User: What surface of this target, a DUF2750 domain-containing protein from Salinisphaeraceae, does my 78-residue minibinder cover?

Target: MDDTENANTRAERFLREAADNQQVWGLTDGDGWAVCGDDDITTVVLWSQRPEAEAALPRFPGYATAAIEFVTLVEAILPALARHGVWVGANLTPELAGLDLDPEELRAALQDSRS

Starting binder: SPYADEELVERIEEFLERNPEISGWNGFLLKVILMRAERAYERMKRRGASEEELAELKERVNAYLRDFLEEIKELAAR

In silico complex, binder last:
């Protein structure tokens, strides 16, 4: 039931809530992080709220939610993803629908939302 | 492995095991690199790529892995 929230609105909420909460949520199986995408695009899936990350768990058997500190995301993770051509799906629906975001642009936008 | 030097991959894995402070996301990135290499290899095989073309893919993957190993060594040295 996302009738009032489109892909752009979900991405904007990710920016705002990640800064407000000072953390985001990914899914991990202890060895790696959940991804979606196709042969040409690898996308790490992240949410600003834990319940939204939990809603995606049926698509990732064996995974659990894990918090990622905002500073770690902005200063270490997004630059590493950018260097290796890995995209971010921010606040995707439980069906994993939404935008694949460029990690360098996402990092810049997250830094701006600190203010 | 037809798309990656297994000894090089093992060296990267062992380095990450010895450096747990950098291992989580960099271990994940190694898996992404290898997944992409496997997919590229399978695509090329489906299209009838020659043995020479497959060997060139493997060398590009190994060059990338060598660069990745240097990257994580620099991260660990900080």
């Amino acid at each position: 039931m996302d009738d009032t929230e489109n892909a752009n609105t979900r991405a904007e909420r990710f920016l705002r809530e990640a800064a407000d909460n000072q953390q985001v949520w990914g899914l991990t199986d202890g060895d790696g992080w959940a991804v979606c995408g196709d042969d040409d695009i690898t996308t790490v899936v992240l949410w600003s709220q834990r319940p939204e990350a939990e809603a995606a768990l049926p698509r990732f058997p064996g995974y659990a939610t894990a918090a990622i500190e905002f500073v770690t995301l902005v200063e270490a993770i997004l630059p590493a993803l950018a260097r290796h051509g890995v995209w971010v799906g921010a606040n995707l629906t439980p069906e994993l629908a939404g935008l694949d975001l460029d990690p360098e642009e996402l990092r810049a936008a997250l830094q701006d939302s600190r203010s | 492995s037809p798309y990656a030097d297994e000894e090089l991959v093992e060296r990267i894995e062992e380095f990450l095991e010895r450096n747990p402070e950098i291992s989580g996301w960099n271990g994940f990135l190694l898996k992404v690199i290898l997944m992409r290499a496997e997919r590229a290899y399978e695509r090329m095989k489906r299209r009838g790529a020659s043995e020479e073309e497959l060997a060139e893919l493997k060398e590009r993957v190994n060059a990338y892995l060598r660069d990745f190993l240097e990257e994580i060594k620099e991260l660990a040295a900080r």

Advisor: It covers a hydrophobic patch including target Trp33, Val35, Val44, Ile68, Ile77 and Leu81, bordered by Arg83 and His84. Binder helix 2 lies across the patch, and helix 3 meets that border. All structures and outcomes here are computed predictions, with no laboratory measurement behind them.

User: Tag p.Phe28Trp/p.Lys31Arg/p.Glu71Lys as better, worse or tied. Phe28 touches target Gly32, Trp33, Val35 and Val44, Lys31 hydrogen-bonds to target Asp31, and Glu71 pairs with target Arg83.

Advisor: Far worse in prediction, with no reliable placement. Crowding or charge repulsion could contribute, but the substitutions cannot be separated.

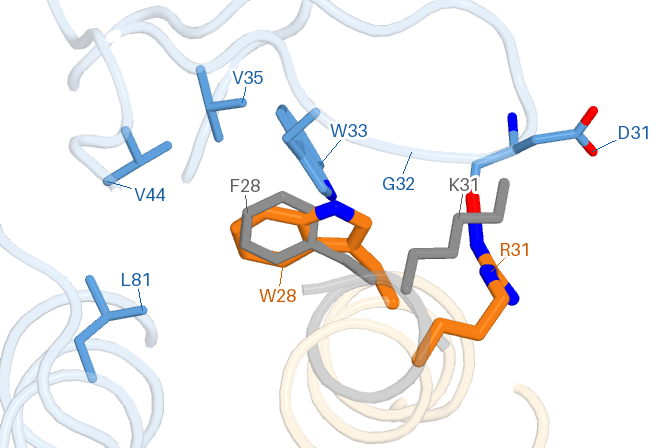
Binder p.Phe28Trp/p.Lys31Arg near target Asp31, Trp33 and Val44, with old side chains gray, new ones orange and target residues blue. In every panel, a dashed line is a polar contact in that particular model; some don't hold up in repeat predictions, and the text doesn't count them.

User: Imagine p.Phe28His/p.Arg43Ala/p.Phe68Leu. Phe28 sits on the patch, Arg43 grazes target Asp39, and Phe68 rests against target His84. How would affinity compare?

Advisor: Predicted affinity is far lower, and the pose is uncertain. Replacing both phenylalanines may sacrifice hydrophobic packing.

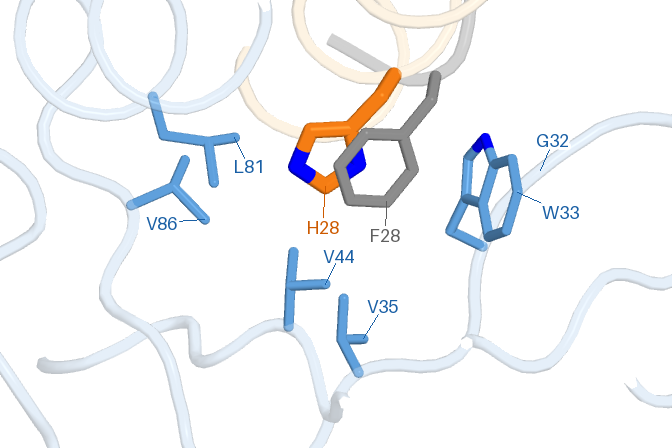
Binder p.Phe28His, overlaid on the earlier pose, near target Trp33, Val35 and Val44.

User: Does p.Phe28Leu/p.Leu29Lys/p.Phe68Tyr give better affinity? Besides both phenylalanines, it replaces Leu29, which touches target Ala80 and His84.

Advisor: No, much poorer affinity is expected, and no clear pose emerges. Burying lysine's charge is one possible cost.

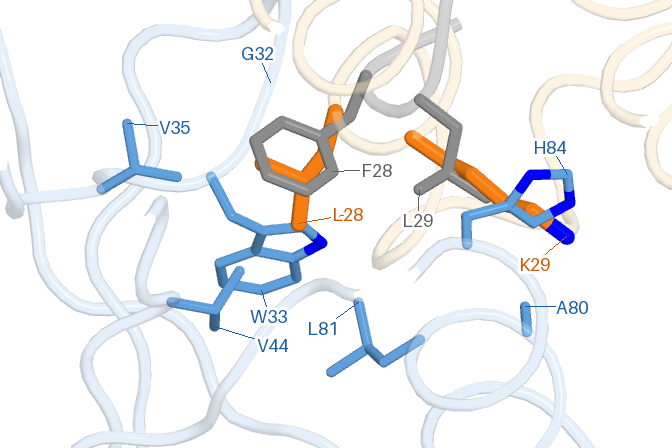
Binder p.Phe28Leu/p.Leu29Lys near target Val44, Ala80 and His84.

User: Does p.Leu8Ile/p.Glu17Arg/p.Arg36Thr improve complementarity? Leu8 and Glu17, in helix 1, lack steady target contacts. Arg36 hydrogen-bonds to target Thr42 and the backbone of target His84 and Gly85.

Advisor: No, modelled binding worsens greatly, leaving placement unresolved. Threonine is probably too short for those bonds, though the other substitutions may contribute.

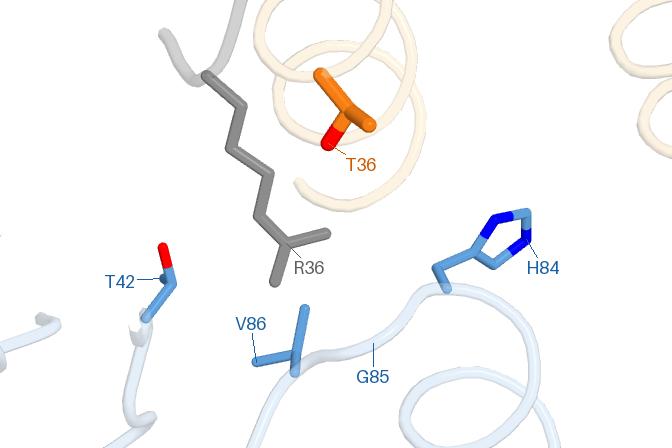
Binder p.Arg36Thr near target Thr42, His84 and Gly85.

User: Does p.Arg36Asn/p.Arg43Glu bind more tightly or loosely? It replaces that hydrogen-bonding arginine and the one grazing target Asp39.

Advisor: Far more loosely, by prediction, with no dependable pose. Asparagine may lack the reach, and glutamate may repel target Asp39.

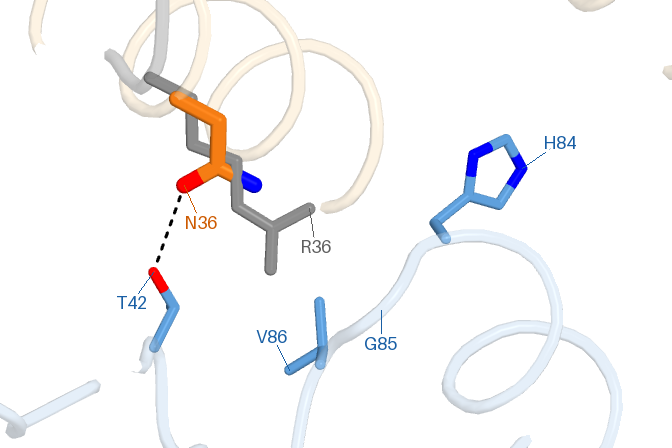
Binder p.Arg36Asn near target Thr42, His84 and Gly85.

User: Better, worse or tied for p.Gly24Asp? This helix 2 glycine has no steady target contact.

Advisor: Better in prediction, making this the running best. Asp24 touches and hydrogen-bonds to target Trp33, while binder Arg39 gains a salt bridge with target Asp39. A carboxylate can accept a bond from tryptophan's ring NH, plausibly securing the edge of the patch.

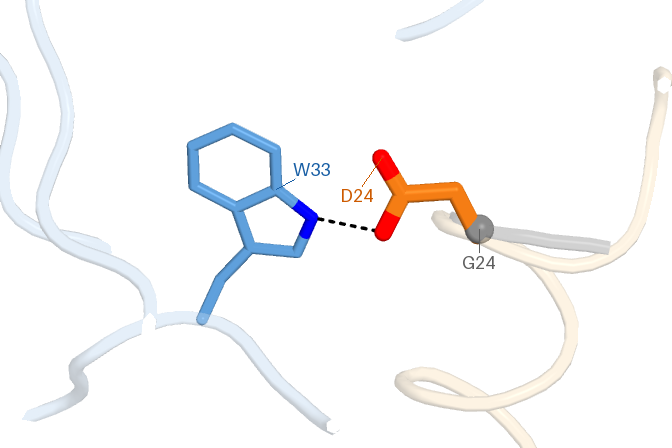
Binder p.Gly24Asp beside target Trp33.

User: Suppose only p.Glu10Arg is added, at a helix 1 position without lasting target contact. How does affinity compare?

Advisor: Computed affinity is roughly unchanged, so Glu10 stays. Arginine finds no steady partner either, which may explain why the charge reversal matters little.

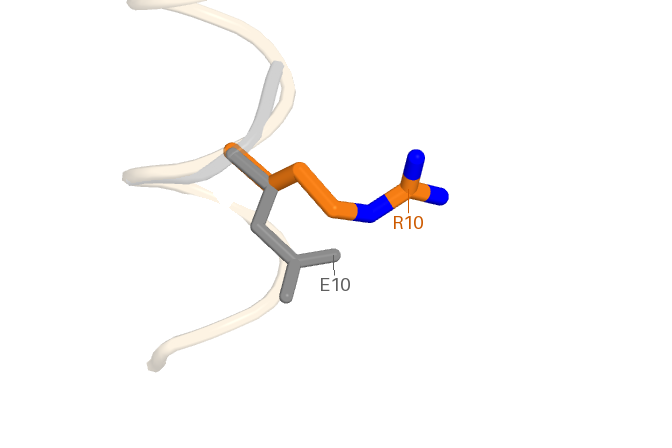
Binder p.Glu10Arg, with no target residue close enough to draw.

User: Does p.Ser23Ala/p.Leu75Ala give better affinity than the running best? Ser23 has no stable target contact, and Leu75 brushes target Arg83.

Advisor: Yes, predicted affinity improves, and both are carried forward. Neither alanine steadily touches the target. Binder Lys31 gains packing against target Asp31, while binder Arg39 loses a hydrogen bond to the backbone of target Asp38. Alanine's preference for helices may help, but neither substitution can be credited alone.

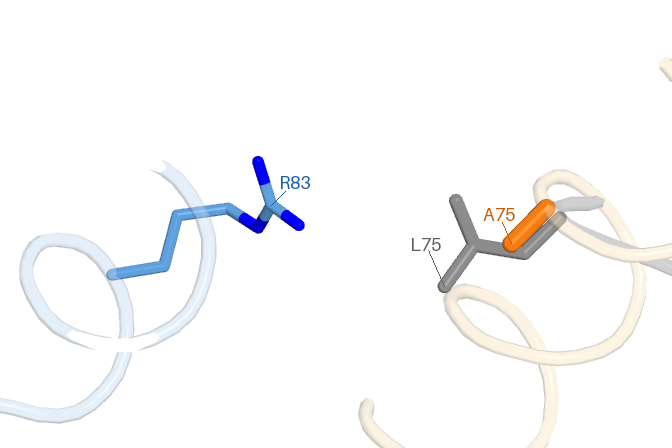
Binder p.Leu75Ala near target Arg83.

User: Does p.Met35Lys/p.Asn62Thr/p.Asp67Gly improve the interface? Met35 skims target Thr42, and the other two, in helix 3, lack steady target contacts.

Advisor: Yes, modelled binding improves, and all three join the running best. None of the new residues holds a target contact, and binder Lys31 loses its packing against target Asp31, so the contacts do not explain the gain.

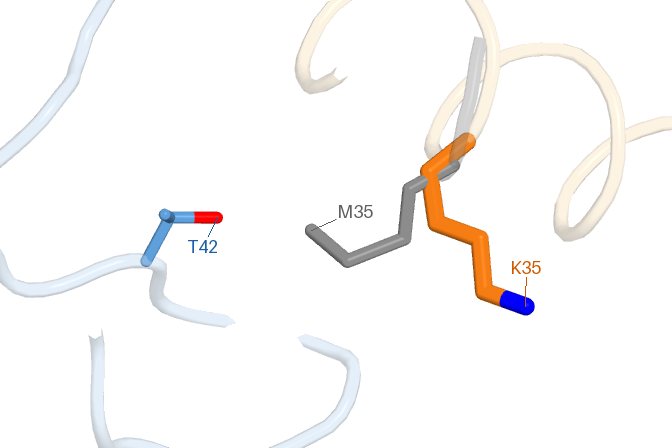
Binder p.Met35Lys near target Thr42.

User: Is binding tighter or looser with p.Arg36Asn/p.Tyr64Asp/p.Phe68Leu? All three original residues engage target His84, through hydrogen bonds or packing.

Advisor: Much looser binding is predicted, with no trustworthy placement. Shorter side chains probably dismantle the enclosure around that histidine.

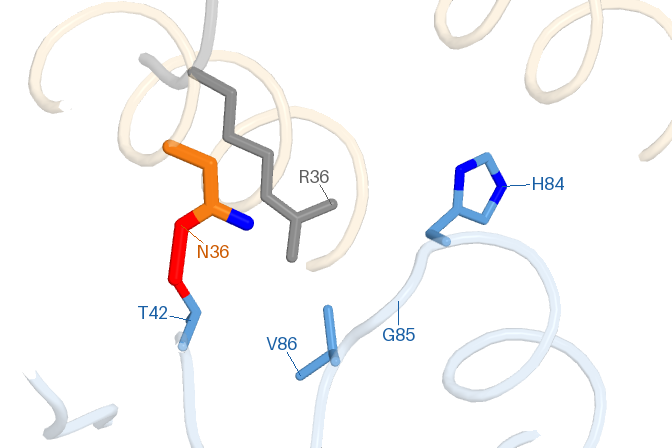
Binder p.Arg36Asn near target His84, Gly85 and Val86.

User: Tag p.Phe28Tyr as better, worse or tied. Phe28 currently lies against target Trp33, Val35 and Val44.

Advisor: Far worse, as computed. Tyrosine keeps those partners, but binder Val32 loses its packing against target Thr42. The added hydroxyl may fit poorly among hydrophobic neighbours and shift the helix.

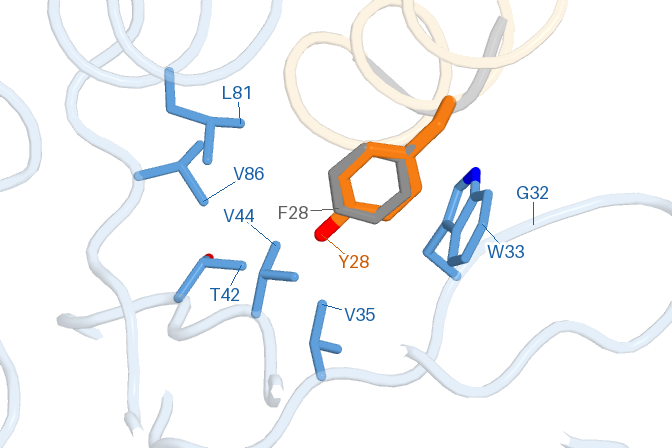
Binder p.Phe28Tyr near target Trp33, Val35, Thr42 and Val44.

User: Imagine p.Glu71His alone. Glu71 forms a salt bridge with target Arg83 and a hydrogen bond with target His84. How would affinity compare?

Advisor: Expected affinity is far lower. Histidine touches and hydrogen-bonds to target Arg83, but both original interactions disappear, suggesting that the negative charge matters.

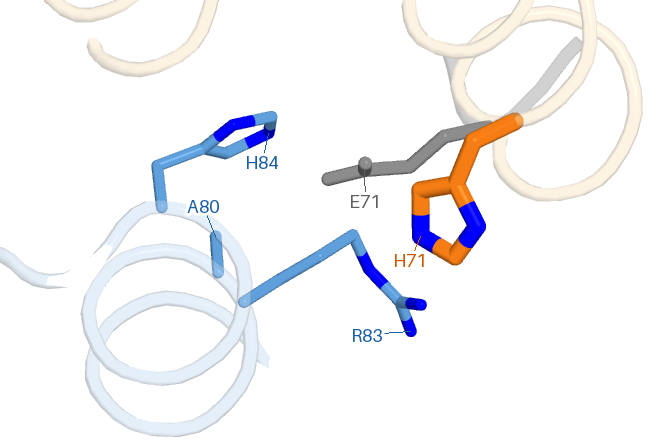
Binder p.Glu71His near target Arg83 and His84.

User: Does p.Arg36Phe raise affinity? Arg36 still bonds to the backbone of target His84 and Gly85.

Advisor: No, predicted affinity falls sharply, and the pose is unresolved. A phenyl ring cannot donate hydrogen bonds, so this site probably needs a long donor.

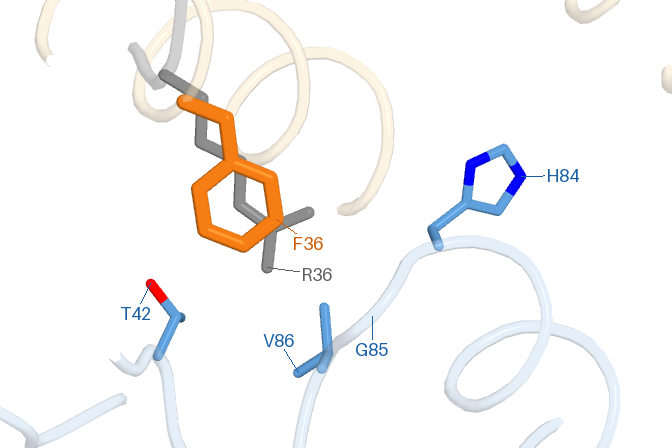
Binder p.Arg36Phe near target Thr42, His84 and Gly85.

User: Does p.Arg39Lys improve complementarity? Binder Arg39 rests against target Asp39 and forms a salt bridge with it.

Advisor: No, modelled binding is about the same, so Arg39 stays. Lysine loses the packing but keeps the bridge, suggesting that either positive side chain serves.

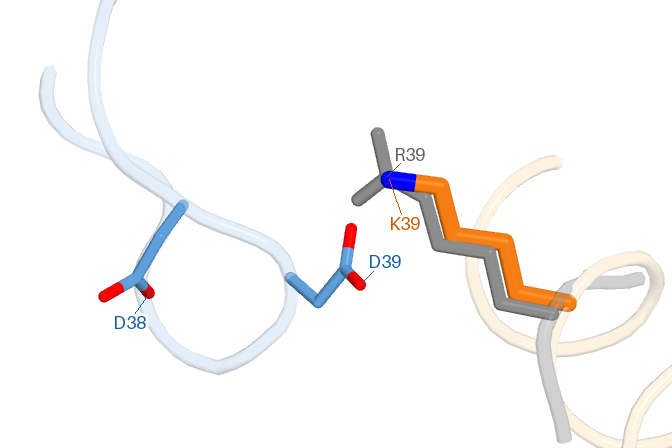
Binder p.Arg39Lys near target Asp38 and Asp39.

User: Does the p.Leu29Phe/p.Val32Asn/p.Phe68Tyr variant bind more tightly or loosely? Leu29 touches target Ala80 and His84, Val32 target Thr42, and Phe68 target His84.

Advisor: Far more loosely in prediction, without a credible pose. Added bulk or polarity could disrupt packing at any of the three positions.

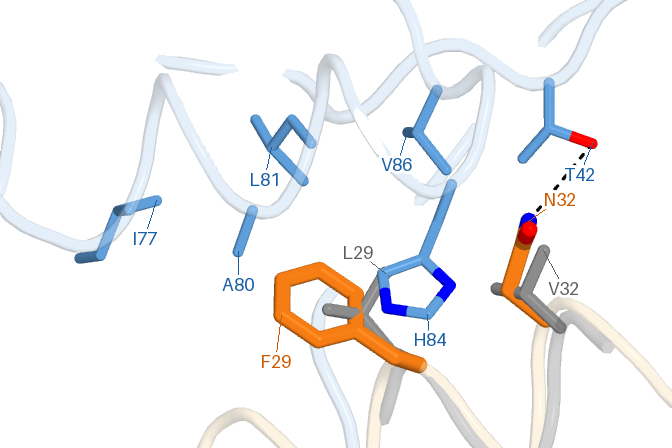
Binder p.Leu29Phe/p.Val32Asn near target Thr42, Ala80 and His84.

User: Better, worse or tied for p.Trp25Tyr/p.Arg39Ile? Trp25 spans target Trp33, Val44, Ile68, Ile77 and Leu81, while Arg39 pairs with target Asp39.

Advisor: The prediction is far worse, with placement in doubt. Tyrosine offers less hydrophobic surface and isoleucine cannot form a salt bridge, so either could be responsible.

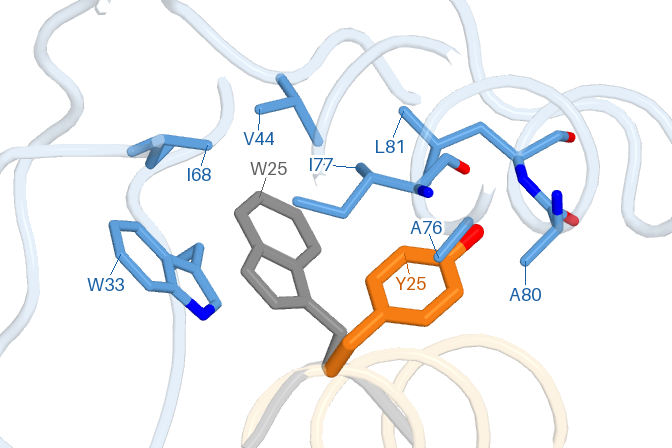
Binder p.Trp25Tyr, overlaid on the earlier pose, near target Trp33, Ile68 and Ile77.

User: Suppose only p.Trp25Phe is made, replacing that patch-spanning tryptophan. How does affinity compare?

Advisor: Computed affinity is much lower. Phenylalanine retains only target Ile77 as a partner, so its smaller ring apparently cannot bridge the patch.

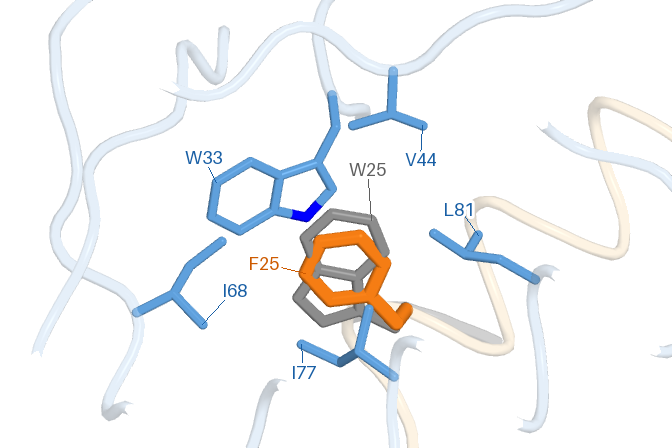
Binder p.Trp25Phe near target Trp33, Val44, Ile68, Ile77 and Leu81.

User: Does p.Phe68Leu alone give better affinity? It replaces the ring lying against target His84.

Advisor: No, far poorer affinity is predicted. Leucine only grazes target His84, and binder Leu29 loses its packing against target Ala80. The ring may both cover the histidine and support neighbouring contacts.

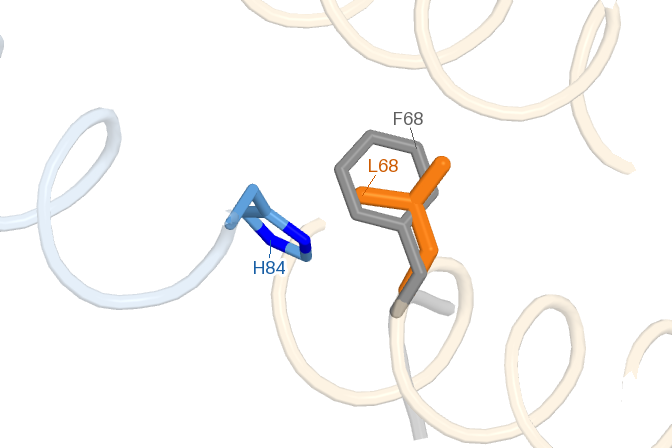
Binder p.Phe68Leu beside target His84.

User: Which design is best overall?

Advisor: The one carrying p.Ser23Ala/p.Gly24Asp/p.Met35Lys/p.Asn62Thr/p.Asp67Gly/p.Leu75Ala. It is predicted to be far better than the start, with a confidently modelled interface.

Final binder: SPYADEELVERIEEFLERNPEIADWNGFLLKVILKRAERAYERMKRRGASEEELAELKERVTAYLRGFLEEIKEAAAR

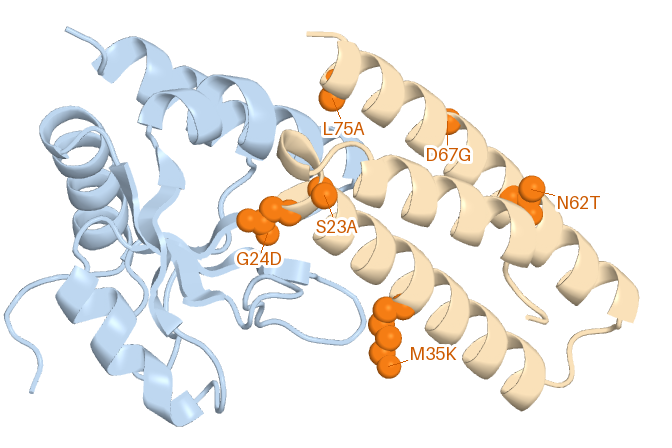
The final complex, with the target pale blue, the binder pale orange and side chains differing from the start as orange spheres.

User: What does this target want from a binder?

Advisor: The predictions favor binder Trp25 and Phe28 on the hydrophobic patch, flanked by nonpolar Leu29 and Val32. Around target His84, they favor binder Arg36 reaching the backbone, aromatic Phe68, and acidic Glu71 pairing with target Arg83. Binder Tyr64 also engages that histidine, though, like Leu29 and Val32, it is never changed alone.

At the binder's edges, they favor Asp24 as a hydrogen-bond acceptor for target Trp33, and arginine or lysine at position 39. They disfavor smaller side chains at 25 or 68, a hydroxyl on the ring at 28, and losing the long donor at 36 or the negative charge at 71. The predicted gains come from positions with little or no initial target contact, while the central residues stay intact.